Student: The target is a bacterial putative toxin-antitoxin system toxin component of the PIN family.

Target sequence: MKKRVVVDTNVVLSGFLSKKGAPSKILDAWIKEEFTPLLSPELKQEYFSVLEYNHIKQRLGYFYAEAYETLNFIVEKAQFINIKNSKICIFTDRDDDILMRIAMKGSADYIVSGDKSVLKIKNYKNIQIITATEFLEVLE

Starting nanobody, numbered sequentially: DVQLVESGGGLVQPGGSLRLSCAASESIAGFLNIAWYRQGPGEQRELVAVIFLFAPPQYADSVKGRFTISRDNAKNMVYLLMSNLRPEDTAVYYCNRDEEGPWGQGTQVTVSS

Folding the sequences together gives this model.
Amino acid sequence: MKKRVVVDTNVVLSGFLSKKGAPSKILDAWIKEEFTPLLSPELKQEYFSVLEYNHIKQRLGYFYAEAYETLNFIVEKAQFINIKNSKICIFTDRDDDILMRIAMKGSADYIVSGDKSVLKIKNYKNIQIITATEFLEVLE
Amino acid sequence: DVQLVESGGGLVQPGGSLRLSCAASESIAGFLNIAWYRQGPGEQRELVAVIFLFAPPQYADSVKGRFTISRDNAKNMVYLLMSNLRPEDTAVYYCNRDEEGPWGQGTQVTVSS
Repeated sequence: MKKRVVVDTNVVLSGFLSKKGAPSKILDAWIKEEFTPLLSPELKQEYFSVLEYNHIKQRLGYFYAEAYETLNFIVEKAQFINIKNSKICIFTDRDDDILMRIAMKGSADYIVSGDKSVLKIKNYKNIQIITATEFLEVLE
Repeated sequence: DVQLVESGGGLVQPGGSLRLSCAASESIAGFLNIAWYRQGPGEQRELVAVIFLFAPPQYADSVKGRFTISRDNAKNMVYLLMSNLRPEDTAVYYCNRDEEGPWGQGTQVTVSS
């Protein structure tokens, strides 16, 4: 069975900004449909909003058009979860609570993040919170 | 670490054509970009063409209209079709995912009468 995964925005962004790291390999696995990505409209909106920051556009350069089209492609492959009525609050930054709300409602196996404050929770109700590198090991 | 191996170079007369091949050691289906670069004698390596997964390819001005980059994800191949070749296209051609390397041995293209 494919793993059910919520991918934090910082991993997606890192995957576009670096071609060789674990985040880039997670995007590759996403495109190849090697896991079941879980999203909500709120998380999707966050993905696109970070691409619109001027400093991110400059760092992407000629790759910006490809990053935008790739994002369109991979979000269309995701399973969308309605989190409207979720009250879960477990992270220091309330904006990150969206990740656990999706994960709980969507019965995720993992949340993948590069954010220390998210990672320090480690586990919540059978959902493991792990790095991109750790998740690549799970896929193998 | 994906290995990219270049081939298809050779000696050709001005106005001629060559097709270069870039073979990958693993699936390229998820690669967001792959590019051809070239380095002439005593020159710095320069970008020639880049192919993306979803966006249209891009070309250096010096080769627009003469070169075509393409990819075959099923065969794990990227190609550079070079037409109307000129002496200034003489270089070692390399394929890579980014400018930082590692670089392969490349394939020599020599355009000479």

Tutor: Every structure and binding effect here is a computational prediction, not a measurement.

Student: Would a variant with F to L at position 31 of the binder be preferred over the starting design?

Tutor: No, the start is predicted to bind better and remains the incumbent, our best so far. Either side chain only grazes target D28. However, neighbouring binder L32 trades target F16 and F63 for I31, and binder V50 leaves target Y62, so the cost may be indirect.

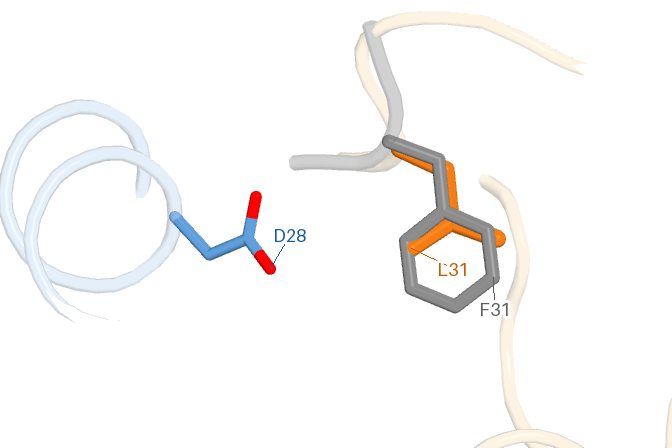
F to L at position 31 near target D28, with the old side chain gray, the new one orange and target residues blue. Each close-up shows one of several predicted models, with close polar atoms joined by dashes; the description keeps to bonds found in a majority of the models.

Student: Were the binder to carry L to R at position 32, N to Q at position 33 and G to A at position 101, how would it fare?

Tutor: Likely worse, by prediction. R32 gains hydrogen bonds to target S24 and a salt bridge with D28, but gives up leucine's packing against target F16, F63 and T70. Q33 keeps target F63 and adds K19, while A101 loses a backbone hydrogen bond to target K20. The polar gains may not repay the lost packing, though no edit is isolated.

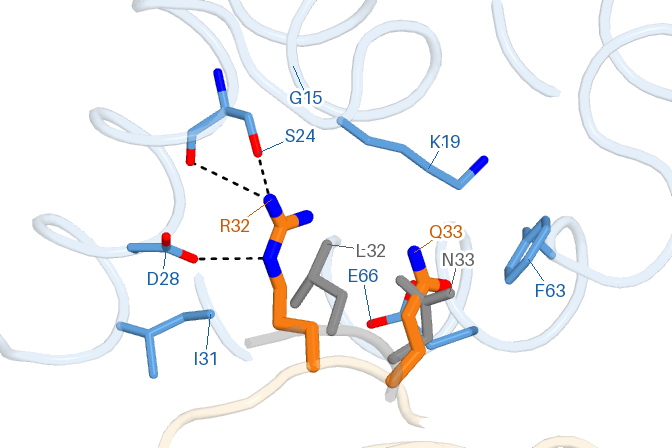
L to R at position 32 and N to Q at position 33, near target K19, S24, D28 and F63.

Student: In what direction, if any, would A to V at position 55 move binding?

Tutor: Upward in the predictions, making this variant the incumbent. Valine keeps alanine's packing against target A65 and E66 and its backbone hydrogen bond to E66, and also reaches E69. Its extra methyl groups probably cover more of that helix.

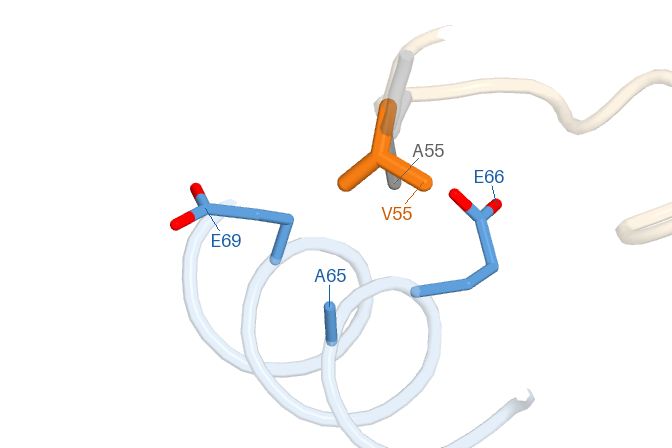
A to V at position 55, beside target A65, E66 and E69.

Student: Does combining A to L at position 29, R to S at position 97 and D to T at position 98 damage binding?

Tutor: It does; predicted binding suffers. L29 loses alanine's contact with target K32. In CDR3, S97 only brushes target K19, and T98 rests against target K20 as aspartate does. The loss at position 29 is one possible cause.

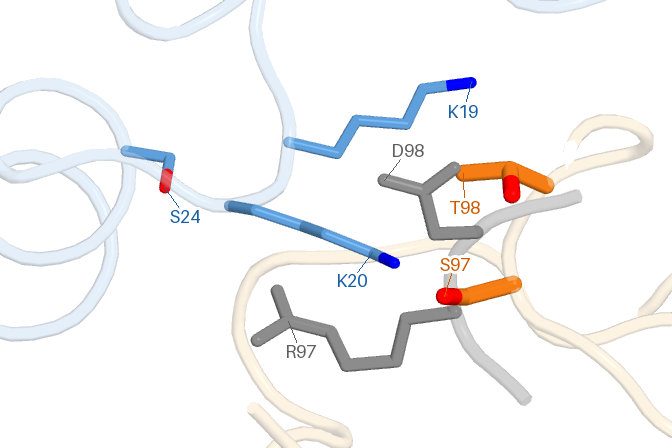
R to S at position 97 and D to T at position 98, near target K19, K20 and S24.

Student: Would F to I at position 52 be preferred?

Tutor: No, the incumbent is predicted to bind far better. Its F52, in CDR2, lies against target Y62, F63 and E66, whereas the variant cannot be placed reliably. A smaller, branched side chain probably cannot replace a flat ring among those aromatics.

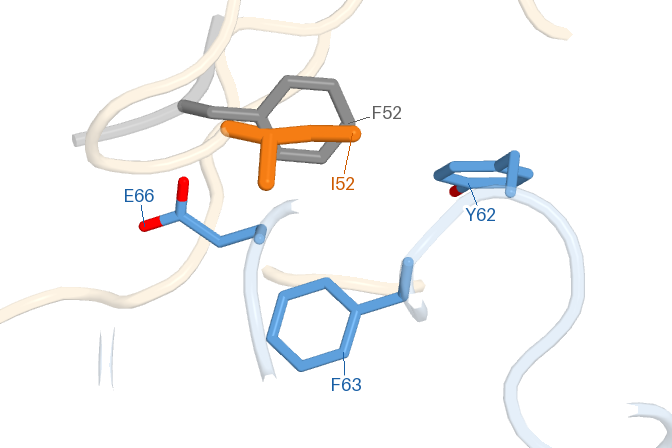
F to I at position 52, overlaid on the incumbent's pose, with target Y62, F63 and E66.

Student: How would the binder fare with F to W at position 52, Q to R at position 58 and P to A at position 102?

Tutor: It is expected to bind worse. W52 keeps target F63 and E66 but loses Y62, although binder R58 now hydrogen-bonds to that tyrosine. A102 loses a marginal contact with target K20, and binder N33, V50 and G101 also lose contacts. The larger ring may shift the fit.

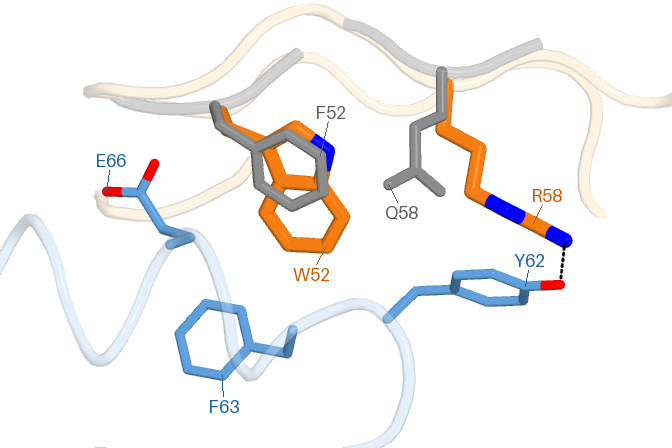
F to W at position 52 and Q to R at position 58, with target Y62, F63 and E66.

Student: Which way, if any, would binding move with G to F at position 30, F to Y at position 52 and D to L at position 98?

Tutor: Sharply downward, as computed. The incumbent's G30 backbone hydrogen-bonds to target D28, its F52 meets the target aromatics, and its D98 touches target K20. The variant has no dependable pose, so contacts cannot show which edit matters.

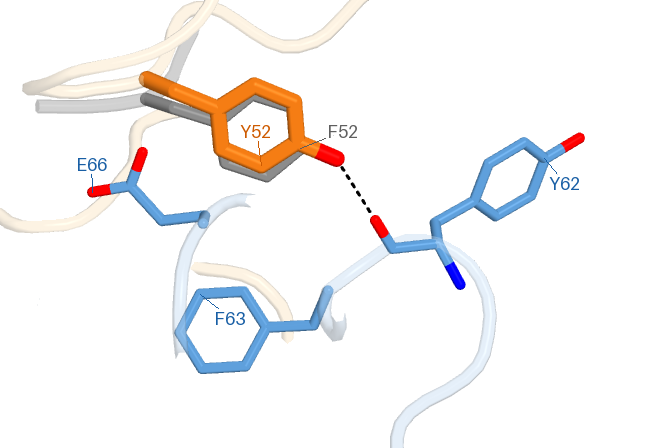
F to Y at position 52, with target Y62, F63 and E66.

Student: Is binding damaged by G to H at position 30, L to N at position 53 and R to D at position 97?

Tutor: Yes, predicted binding suffers greatly. H30 touches target K32 but loses the bond to D28. N53 keeps the backbone bond to target E66 but loses leucine's hydrophobic contact with I31. D97 merely skims target K19, and binder L32 and G101 lose contacts too. These losses may add up.

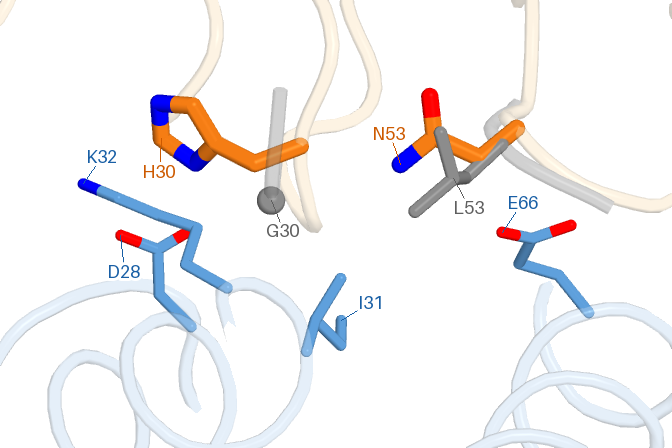
G to H at position 30 and L to N at position 53, with target D28, I31, K32 and E66.

Student: Would G to F at position 30 alone be preferred?

Tutor: No; it is predicted to bind about as well as the incumbent, which stays. The ring settles against target I31 and K32, perhaps offsetting the lost bond to D28. This edit alone therefore doesn't explain the drop in the earlier variant containing it.

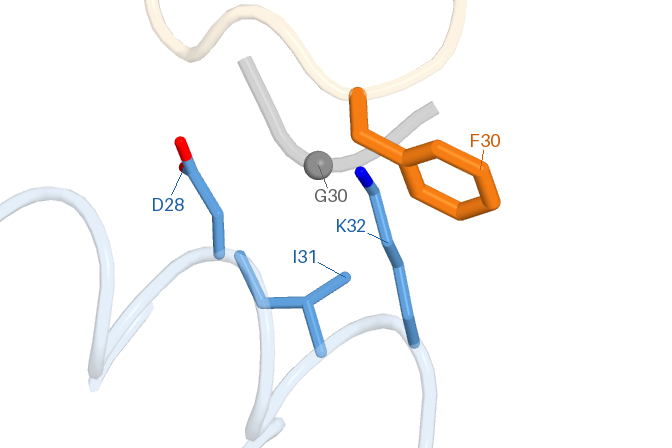
G to F at position 30, with target D28, I31 and K32.

Student: Were the binder to carry L to A at position 32, F to Y at position 54 and R to A at position 97, how would it fare?

Tutor: Likely far worse, the predictions say, and its placement is uncertain. Alanine probably cannot fill leucine's space against target F16, F63 and T70. Tyrosine adds a hydroxyl where binder F54 meets target E66, E69, T70 and F73, while R97 has only faint contacts to lose. The effects cannot be separated.

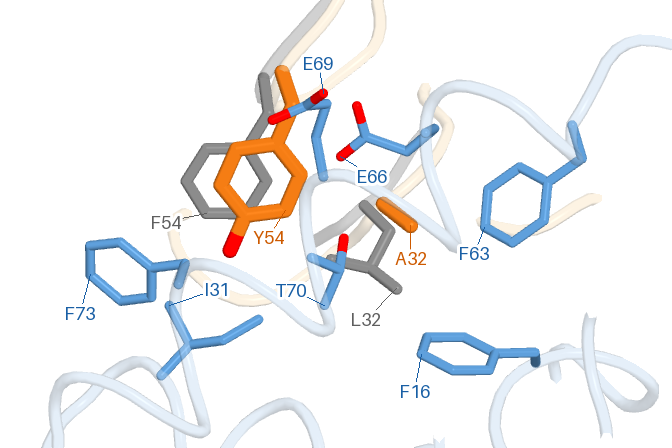
F to Y at position 54 and L to A at position 32, overlaid on the incumbent's pose, with target F16, F63, T70 and F73.

Student: In what direction, if any, would G to M at position 30 move binding?

Tutor: Steeply downward, as modelled. M30 exchanges the bond to target D28 for contact with I31, while binder L53 loses that isoleucine, and binder Q58 replaces V50 against target Y62. Since phenylalanine is tolerated, disturbed neighbours seem a likelier cause than size.

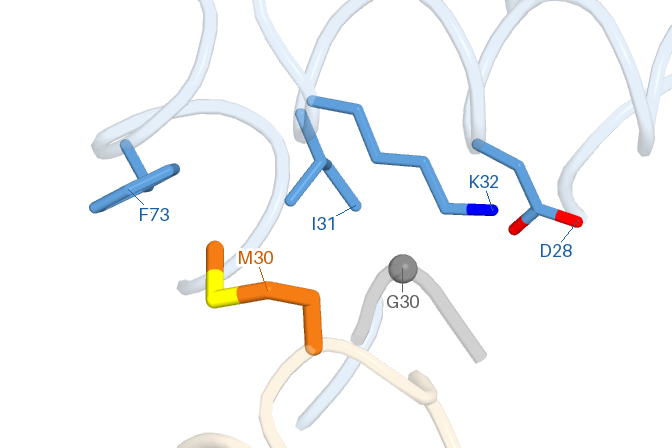
G to M at position 30, with target D28, I31, K32 and F73.

Student: Does E to S at position 100 damage binding?

Tutor: It doesn't; predicted binding is stable, and the incumbent stays. Neither residue holds a lasting contact with the target, which may explain the indifference.

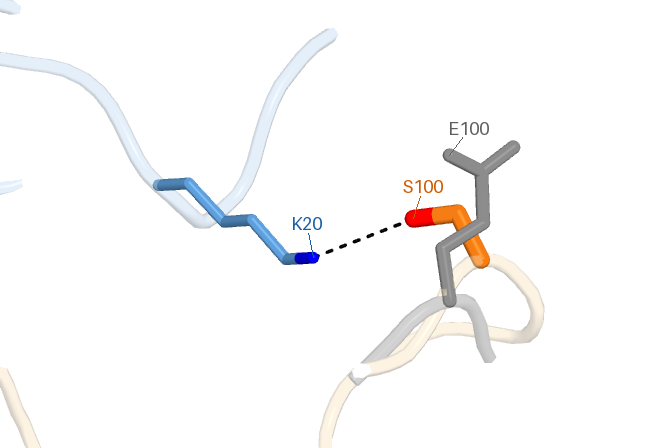
E to S at position 100, near target K20.

Student: Would a variant with N to S at position 33, V to A at position 55 and D to A at position 98 be preferred?

Tutor: No, the incumbent is expected to bind better. S33 only grazes target K19 and F63, and A55 no longer reaches target E69. A98 still touches target K20, but binder G30 loses its bond to target D28. Undoing the helpful valine probably contributes.

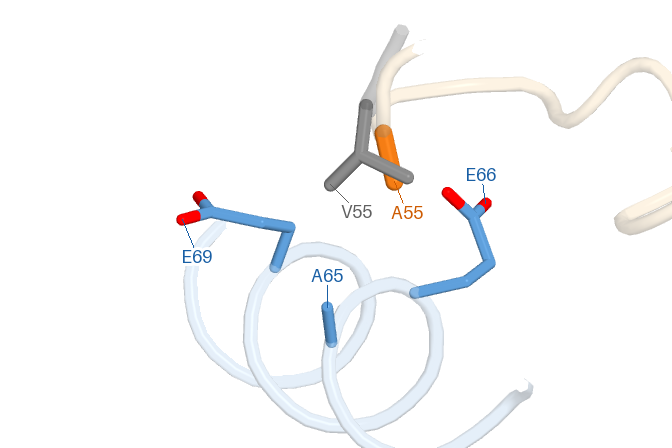
V to A at position 55, with target A65, E66 and E69.

Student: How would the binder fare with S to K at position 27, L to M at position 32 and F to S at position 52?

Tutor: Far worse, by prediction, with no trustworthy pose. Binder S27 only skims target K32, whereas L32 and F52 both press against target F63. Losing the ring is a plausible cause, given the isoleucine result.

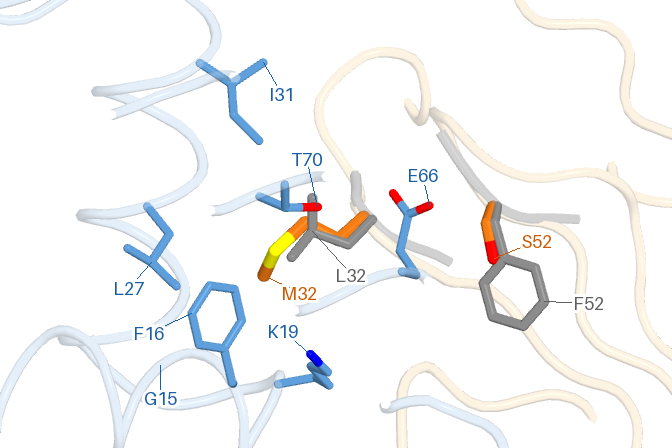
L to M at position 32 and F to S at position 52, with target F16, I31, E66 and T70.

Student: Which way, if any, would binding move with N to S at position 33, Q to K at position 58 and E to S at position 100?

Tutor: Upward, as computed, so this becomes the incumbent. S33 keeps target F63, K58 lies against target Y62, and the S100 backbone hydrogen-bonds to target K20. Binder D98 also gains contact with target K19 and a salt bridge with K20. Serine at 100 is neutral alone, so the gain probably needs the other edits or the combination.

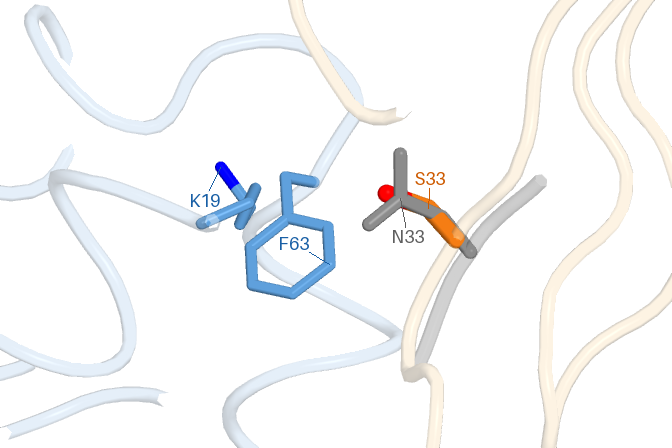
N to S at position 33, with target K19 and F63.

Student: Which design is best overall?

Tutor: This incumbent, predicted to bind far better than the start. It carries S33, V55, K58 and S100.

Final sequence: DVQLVESGGGLVQPGGSLRLSCAASESIAGFLSIAWYRQGPGEQRELVAVIFLFVPPKYADSVKGRFTISRDNAKNMVYLLMSNLRPEDTAVYYCNRDESGPWGQGTQVTVSS

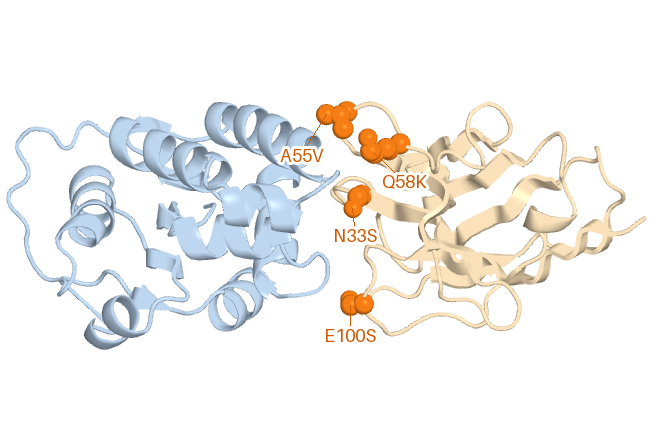
The final complex, with the target pale blue, the binder pale orange and side chains that differ from the start as orange spheres.

Student: What does this target want from a binder?

Tutor: The predictions favor a hydrophobic core: binder L32 against target F16 and F63, phenylalanine at 52 against target Y62 and F63, and binder L53 and F54 against target I31 and F73 respectively. Valine beats alanine at 55, and the backbone of positions 53 to 55 hydrogen-bonds to target E66. Around this core, they favor S33, K58 and S100 together, with polar CDR3 contacts to target K19 and K20. They disfavor methionine at 30, leucine at 31 and isoleucine at 52. Every other variant altering 32, 52, 53 or 54 also loses ground, though always with accompanying edits.